Biochemist: The target is a SnoaL-like polyketide cyclase from Actinomycetes: MSPEENKAIVANYLEQAWGKGDWAVAEEVVADDVVFHDQIREGDLPAGREGMREAMRRISTGLPDFTMDVHELIAEGDFVVIRWSSTGTHNGFFNGFPATGRSVTLESISIVRLKDGRIVEGWQEADQFGAARQLGMLPKGNMPKPMAWLVVKGIRLKDRLSRRGRTA

The starting design is a 71-residue minibinder: MNEEAREEVMSLRFLLRNALRLPSKKSREYVVDFLEPQFQKVREEFGDDPDVDDIYYKEFRRLEREVLNPR

This is the structural model for those sequences.
Amino acid sequence: MSPEENKAIVANYLEQAWGKGDWAVAEEVVADDVVFHDQIREGDLPAGREGMREAMRRISTGLPDFTMDVHELIAEGDFVVIRWSSTGTHNGFFNGFPATGRSVTLESISIVRLKDGRIVEGWQEADQFGAARQLGMLPKGNMPKPMAWLVVKGIRLKDRLSRRGRTA
Amino acid sequence: MNEEAREEVMSLRFLLRNALRLPSKKSREYVVDFLEPQFQKVREEFGDDPDVDDIYYKEFRRLEREVLNPR
Repeated sequence: MSPEENKAIVANYLEQAWGKGDWAVAEEVVADDVVFHDQIREGDLPAGREGMREAMRRISTGLPDFTMDVHELIAEGDFVVIRWSSTGTHNGFFNGFPATGRSVTLESISIVRLKDGRIVEGWQEADQFGAARQLGMLPKGNMPKPMAWLVVKGIRLKDRLSRRGRTA
Repeated sequence: MNEEAREEVMSLRFLLRNALRLPSKKSREYVVDFLEPQFQKVREEFGDDPDVDDIYYKEFRRLEREVLNPR
């Protein structure tokens, strides 16, 4: 497939699956045995396409108002580079932290490889530390240290209560 | 060393290595330009950890030179 065809496949996939939650497109264009190498970083995600579904479910839980903005698609050979950001309000459990109520923007870059019109391999890096700073979990920047510690303590207490249930 | 810092450095390095598969210098520069600030944040948080400096300094700078000036 041409780089232009690969770009169009990736653009449609991002819009339909990640933008609209329509997984039928992902089942067509993402290989069942796809390797997303960033899944090692996430730990216990399932292999293949199921890992991608679980990752999206985790985002929907933590950022129910999640939106994605694609800033650049660069197609070369069998690869597409994707520069994108996502924005949401941290209203649920996300990345092991309970809700903070803060707006967060996550800047990300992905590289995917296609074979015969299907995504077979992918790599992603997100600005995890930038997002953590926005949520007050890494208290460098403009927040005073004692105040940031109170926010972190509040997050961890809420996480414990949510995990154990409040009526037990 | 904080396990999250180690994993972030390894992820940055791994993505950078895959950028070498991109044929054009412009595309490789685009990826490097995104990753450089991410490394700076890791260094700001954990820069006194010798494993972070050893792994990242040697690997990222070597790969960066290769990506930007292949051969």

Where does it sit?

Structural biologist: Its first two helices lie across the target's strands, covering hydrophobic Ile109, Ile111 and Trp123 amid charged Glu76, Arg83 and Glu125. The second also reaches the target's helical Phe129 and Arg133. All structures and outcomes here are computed rather than measured, with each change judged by how a model rates the predicted interface.

Biochemist: The first trial changes glutamate 8 to asparagine and valine 31 to alanine. What happens?

Structural biologist: Glu8, in helix 1, touches target Phe129 near the like-charged Glu125; Val31, in helix 2, touches target Ile109. The variant ranks far lower and cannot be placed reliably. Both side chains shorten, so lost packing may matter.

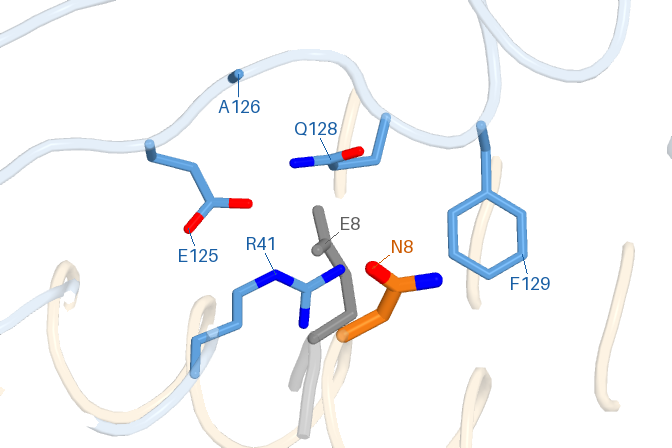
Glutamate 8 to asparagine, overlaid on the earlier pose near target Glu125 and Phe129, with the old side chain gray, the new orange and target residues blue. These views use one predicted model apiece and draw its polar contacts as dashes; a bond that most other predictions lack is treated as absent in the text.

Biochemist: What about phenylalanine 34 to histidine with glutamate 45 to lysine?

Structural biologist: Both are in helix 2. Phe34 rests on target Arg83, Glu107, Ser108 and Ile109, while Glu45 touches target Phe129 and forms a salt bridge with Arg133. The pair is predicted to be strongly deleterious, leaving the binder's position uncertain. Lysine could turn that bridge into repulsion.

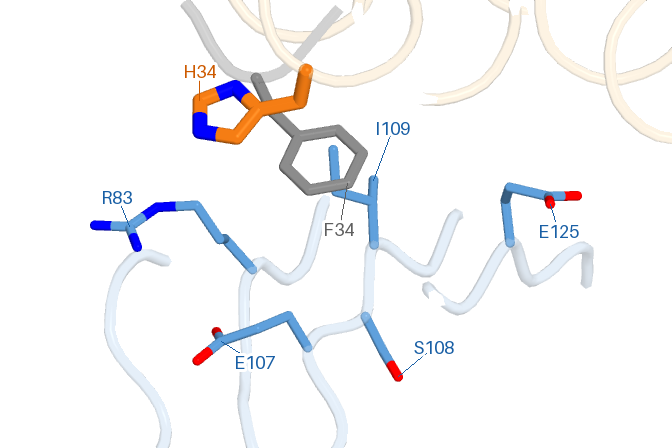
Phenylalanine 34 to histidine near target Arg83 and Ile109.

Biochemist: And glutamate 8 to leucine with serine 24 to lysine?

Structural biologist: Glu8 neighbors target Glu125 and Phe129. Ser24, in the loop between the helices, hydrogen-bonds to target Glu76 through backbone and side chain. This scores far below the start, with no dependable pose. Lysine complements the charge but may be too long to reproduce serine's bonds.

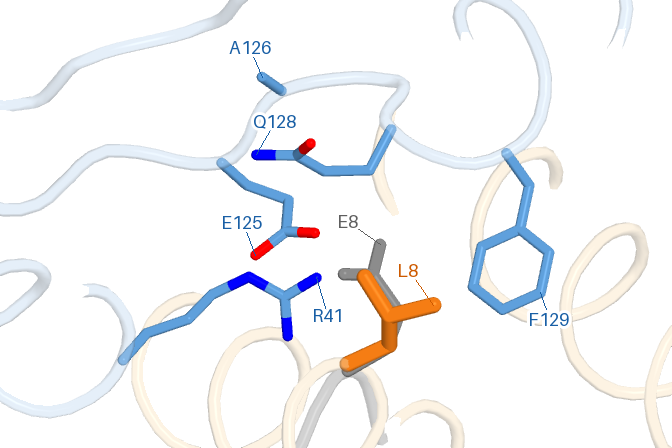
Glutamate 8 to leucine, overlaid on the earlier pose near target Glu125 and Phe129.

Biochemist: How do tyrosine 30 to tryptophan and glutamate 45 to methionine fare?

Structural biologist: Tyr30, in helix 2, contacts target Glu72, Ile74, Arg83 and Ile109; Glu45 pairs with target Arg133. The variant comes out behind in the prediction. Trp30 loses target Ile109, and Met45 touches target Phe129 and Ala148 but cannot form the salt bridge. Either loss could be responsible.

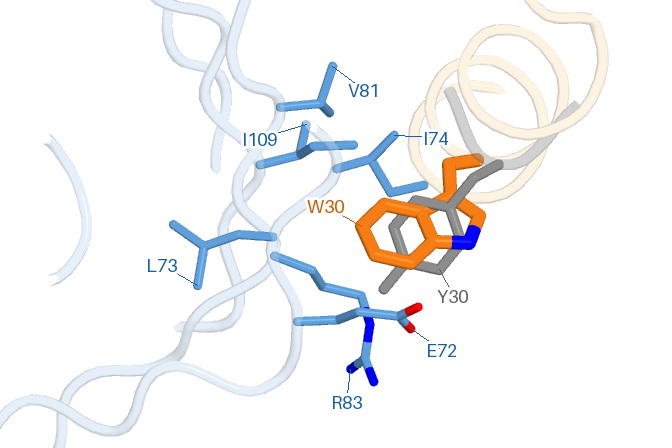
Tyrosine 30 to tryptophan near target Glu72, Ile74 and Arg83.

Biochemist: Suppose we take phenylalanine 34 to histidine with glycine 47 to proline?

Structural biologist: Phe34 lies across the target's strands, while Gly47, in a loop, has no lasting contact. This is predicted to be neutral, so the start remains the working design. His34 keeps target Arg83 and Ile109 but loses Glu107 and Ser108. That casts suspicion on Lys45 in the earlier pairing, unless proline compensates here.

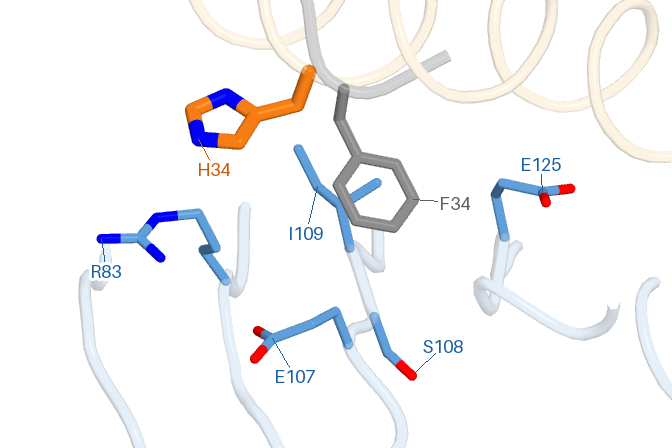
Phenylalanine 34 to histidine beside target Arg83, Glu107 and Ile109.

Biochemist: What of phenylalanine 14 to isoleucine with phenylalanine 34 to aspartate?

Structural biologist: Phe14, in helix 1, meets target His37 and Trp123; Phe34 covers target Ile109 and its neighbors. The pair is predicted to impair binding severely, and no clear pose emerges. Two rings disappear, and aspartate may be unwelcome near target Glu107.

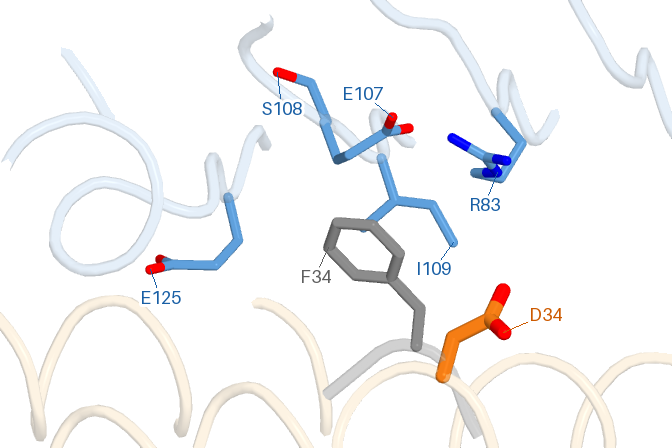
Phenylalanine 34 to aspartate, overlaid on the earlier pose near target Glu107 and Ile109.

Biochemist: And tyrosine 30 to tryptophan with glutamate 45 to aspartate?

Structural biologist: Tyr30 sits against the target's strands, and Glu45 reaches target Arg133. The variant ranks much lower, its placement unresolved. It does worse than Trp30 with Met45, suggesting that position 45 needs length as well as charge.

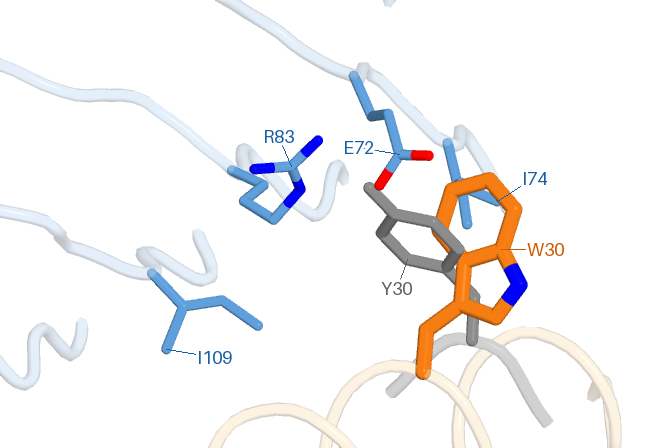
Tyrosine 30 to tryptophan beside target Ile74, Arg83 and Ile109.

Biochemist: How about glutamate 8 to aspartate with glutamate 44 to aspartate?

Structural biologist: Glu8 touches target Phe129, whereas Glu44, in helix 2, has no regular partner. The result scores far below the working design, without a trustworthy pose. The charges are unchanged, so shorter reach or aspartate's poorer helix propensity may be the cause.

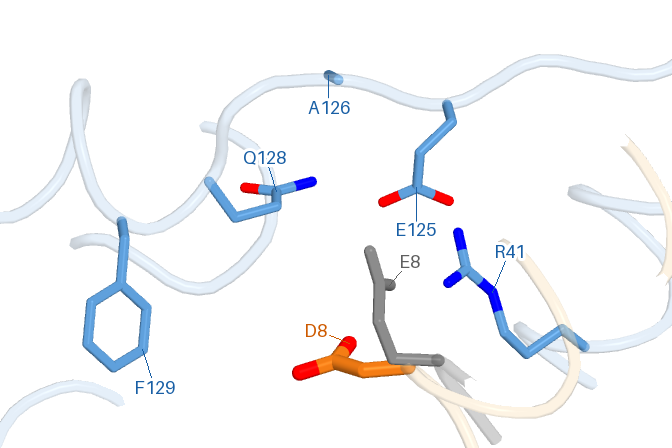
Glutamate 8 to aspartate near target Glu125 and Phe129.

Biochemist: What happens with asparagine 18 to valine and arginine 21 to lysine?

Structural biologist: Both are in helix 1. Asn18 hydrogen-bonds to target Trp123. Arg21 touches target Phe79 and Trp123 and pairs with Glu121, close to the like-charged Arg113. The pair is predicted to improve binding and enters the working design. Val18 nestles against target Ile111 and Trp123; Lys21 keeps only Phe79. Hydrophobic packing and relieved repulsion may outweigh the lost polar bonds.

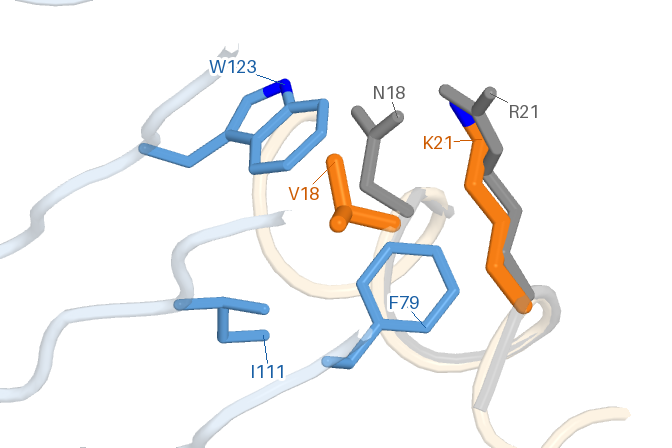
Asparagine 18 to valine and arginine 21 to lysine near target Phe79, Ile111 and Trp123, with the old binder overlaid on the new pose.

Biochemist: And leucine 15 to tyrosine with valine 42 to glutamate?

Structural biologist: Leu15, in helix 1, contacts target Ile111, Trp123 and Glu125; Val42, in helix 2, touches target Phe129. This ranks lower. Glu42 keeps its contact, but Tyr15 trades target Ile111 for Asp38, and binder Ser11 and Leu12 lose target Glu125. The rigid ring may crowd this spot.

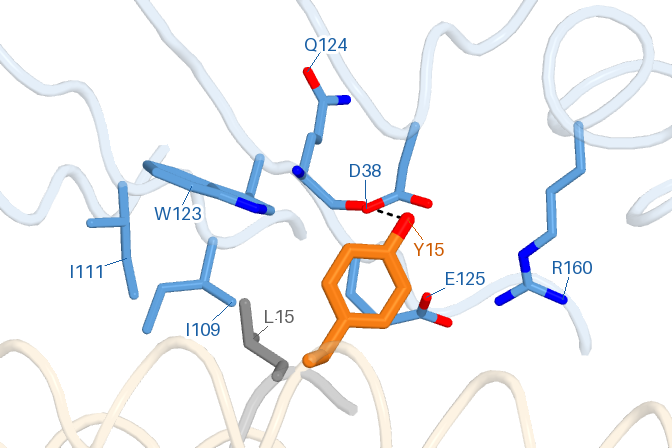
Leucine 15 to tyrosine near target Asp38, Trp123 and Glu125.

Biochemist: What about glutamate 8 to leucine with phenylalanine 34 to valine?

Structural biologist: Glu8 lies near target Glu125, and Phe34 spans the target's strands. The variant comes out far behind in the prediction. Leu8 sheds the repulsion and touches target Gln128 and Phe129, but Val34 misses target Glu107 and Ser108. His34 loses those too in the neutral trial, so contacts don't fully explain this.

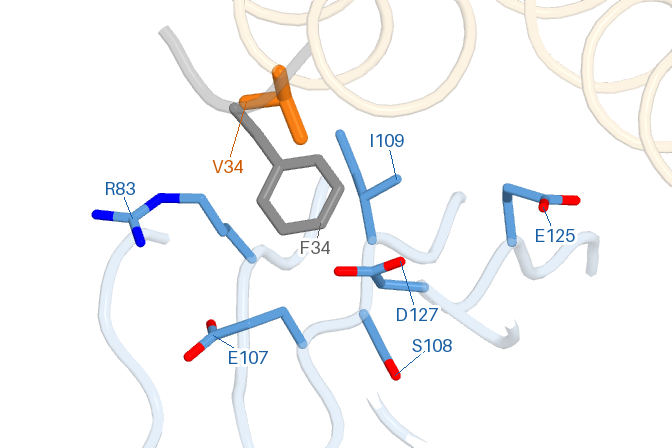
Phenylalanine 34 to valine near target Arg83 and Ile109.

Biochemist: And serine 24 to tyrosine with phenylalanine 34 to serine?

Structural biologist: Ser24 bonds to target Glu76, and Phe34 shields target Ile109. These replacements are predicted to be highly deleterious, with no convincing pose. Tyrosine may overfill the loop site while serine leaves a gap.

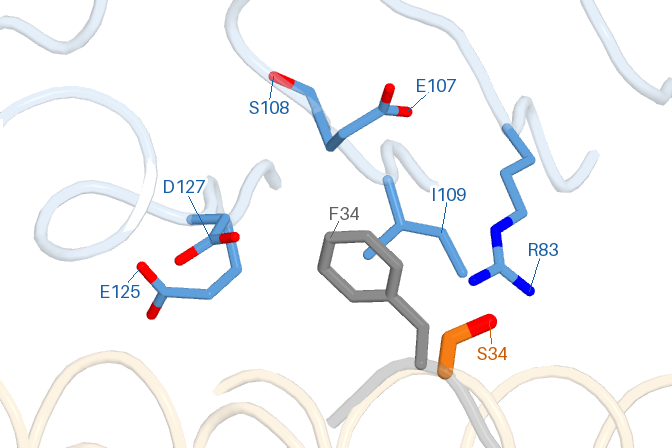
Phenylalanine 34 to serine, overlaid on the earlier pose near target Arg83 and Ile109.

Biochemist: How does serine 24 to phenylalanine with phenylalanine 34 to leucine compare?

Structural biologist: The same contacts with target Glu76 and Ile109 are involved. It ranks far below the working design, and the pose is again uncertain. Leucine stays hydrophobic, but phenylalanine cannot supply serine's side-chain hydrogen bond. Either replacement could be responsible.

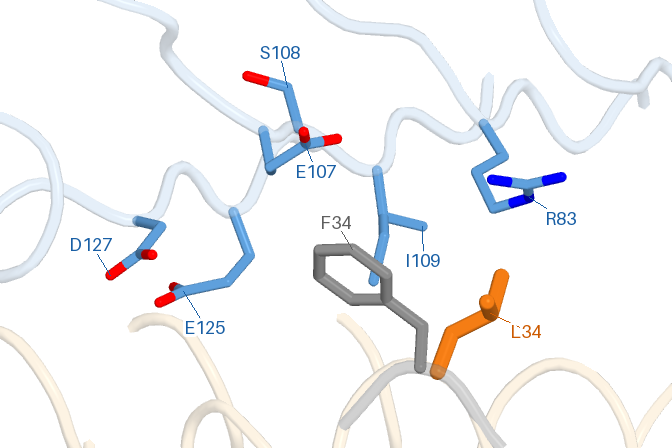
Phenylalanine 34 to leucine near target Arg83, Glu107 and Ile109.

Biochemist: What of leucine 15 to methionine with arginine 71 to serine?

Structural biologist: Leu15 sits on target Ile111, Trp123 and Glu125; the terminal Arg71 makes no persistent contact. The pair is predicted to be beneficial and is carried forward. Met15 keeps those partners and adds target Ile109, Ser110 and Gln124. Its flexible chain probably follows the sheet better, though Ser71, still without contacts, could contribute indirectly.

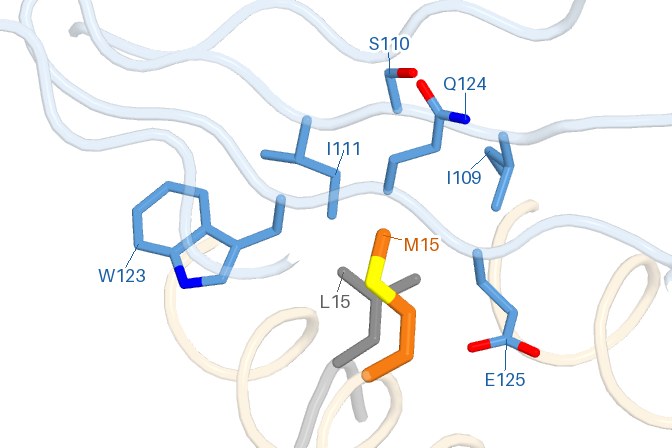
Leucine 15 to methionine near target Ile109, Ile111 and Trp123.

Biochemist: And glutamate 44 to glutamine with phenylalanine 46 to tyrosine?

Structural biologist: Glu44 now forms a salt bridge with target Arg133, and Phe46, just beyond helix 2, touches target Phe129. The variant scores about level and is not kept. Gln44 hydrogen-bonds to that arginine and Tyr46 retains the ring contact, so both seem to preserve their roles.

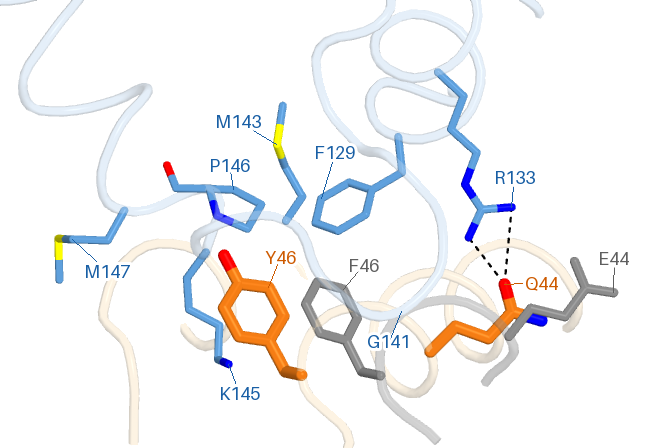
Glutamate 44 to glutamine and phenylalanine 46 to tyrosine near target Phe129 and Arg133.

Biochemist: What about leucine 12 to alanine with phenylalanine 46 to methionine?

Structural biologist: Leu12, in helix 1, leans on target Glu125, and Phe46 on target Phe129. This is predicted to impair binding greatly. The binder shifts: Ala12 makes a backbone hydrogen bond to target Glu125 and Met46 adds target Lys145 and Trp149, but binder Phe14 and Lys21 leave target Trp123. The original side chains may brace the pose.

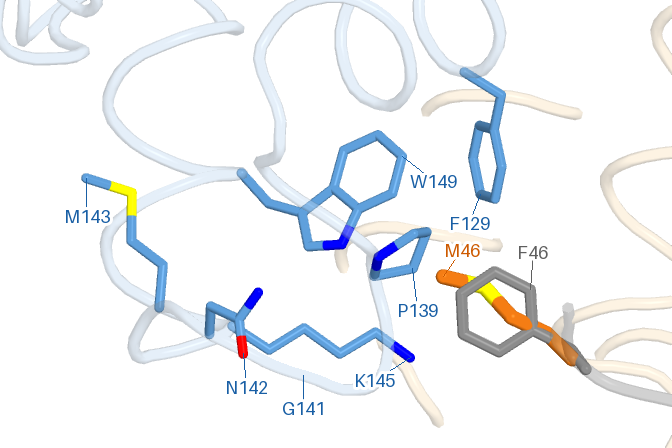
Phenylalanine 46 to methionine near target Phe129, Lys145 and Trp149.

Biochemist: And glutamate 7 to alanine with phenylalanine 34 to histidine?

Structural biologist: Glu7, in helix 1, has no consistent partner; Phe34 still spans the target's strands. The variant ranks much lower. Ala7 gains nothing, and His34 keeps only target Arg83 and Ile109, as in the neutral trial. Contacts alone don't explain the difference.

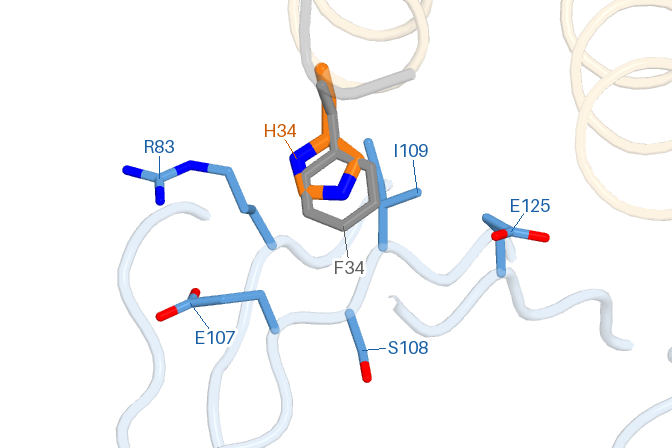
Phenylalanine 34 to histidine near target Arg83, Ser108 and Ile109.

Biochemist: How about glutamate 7 to alanine with valine 18 to isoleucine?

Structural biologist: Glu7 is unpaired, and Val18 touches target Ile111 and Trp123. This is predicted to be neutral, so the working design stands. Ile18 keeps the same partners. Ala7 appears tolerated, which points to His34 in the previous trial.

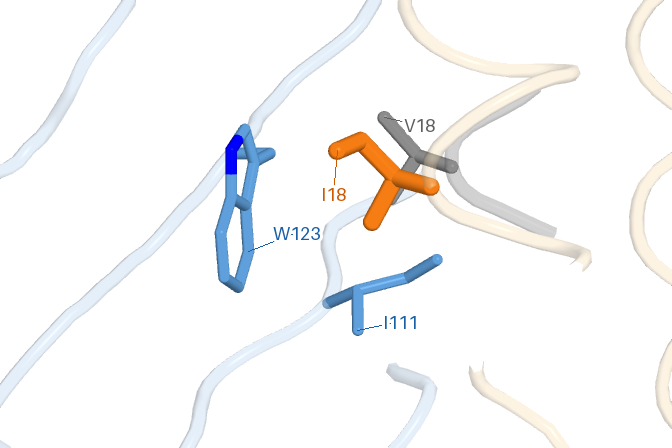
Valine 18 to isoleucine near target Ile111 and Trp123.

Biochemist: What happens with glutamate 4 to phenylalanine and tyrosine 30 to leucine?

Structural biologist: Glu4, early in helix 1, only grazes target Asn142 and Pro144; Tyr30 contacts target Glu72, Ile74, Arg83 and Ile109. The variant scores above the working design and replaces it. Phe4 reaches the target's helical Trp149 and Leu157. Leu30 gives up target Ile74, which binder Lys26 now touches. The new hydrophobic patch is a plausible reason, though neither replacement appears alone.

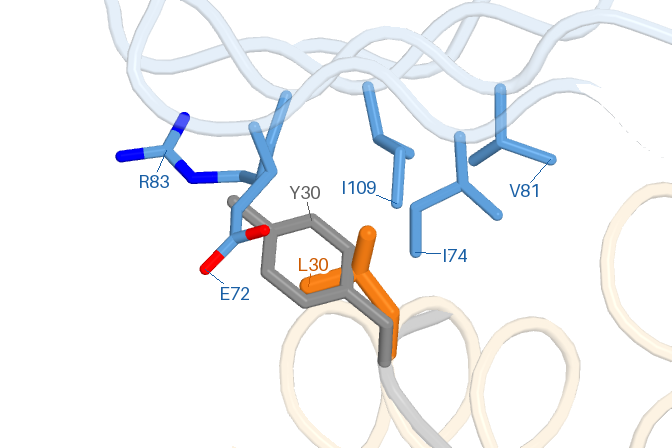
Tyrosine 30 to leucine near target Glu72, Arg83 and Ile109, with the old binder overlaid on the new pose.

Biochemist: Which design is best overall?

Structural biologist: That one, carrying Phe4, Met15, Val18, Lys21, Leu30 and Ser71. It ranks far above the start and has a confidently predicted interface: MNEFAREEVMSLRFMLRVALKLPSKKSRELVVDFLEPQFQKVREEFGDDPDVDDIYYKEFRRLEREVLNPS

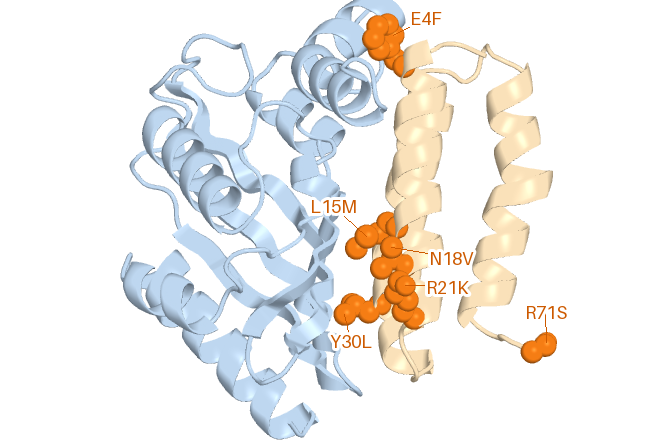
The final complex, with the target pale blue, the binder pale orange and side chains differing from the start as orange spheres.

Biochemist: So what does this target want from a binder?

Structural biologist: Since replacements come in pairs, individual assignments are inferences. The predictions favor hydrophobic cover over target Ile109, Ile111 and Trp123: flexible Met15, valine or isoleucine at 18, Leu30, and rings at 14 and 34, with Leu12 alongside. They also favor Phe4 against target Trp149 and Leu157, and a ring at 46 against target Phe129.

Around that core, they favor Lys21 by target Phe79, small Ser24 bonding to target Glu76, and Glu45 reaching target Arg133. Glu8 is worth keeping despite its like-charged neighbor, since every variant replacing it ranks far lower. The predictions argue against bulk at 24, tyrosine at 15, tryptophan at 30, smaller side chains at 34, and shortening or reversing the charge at 45.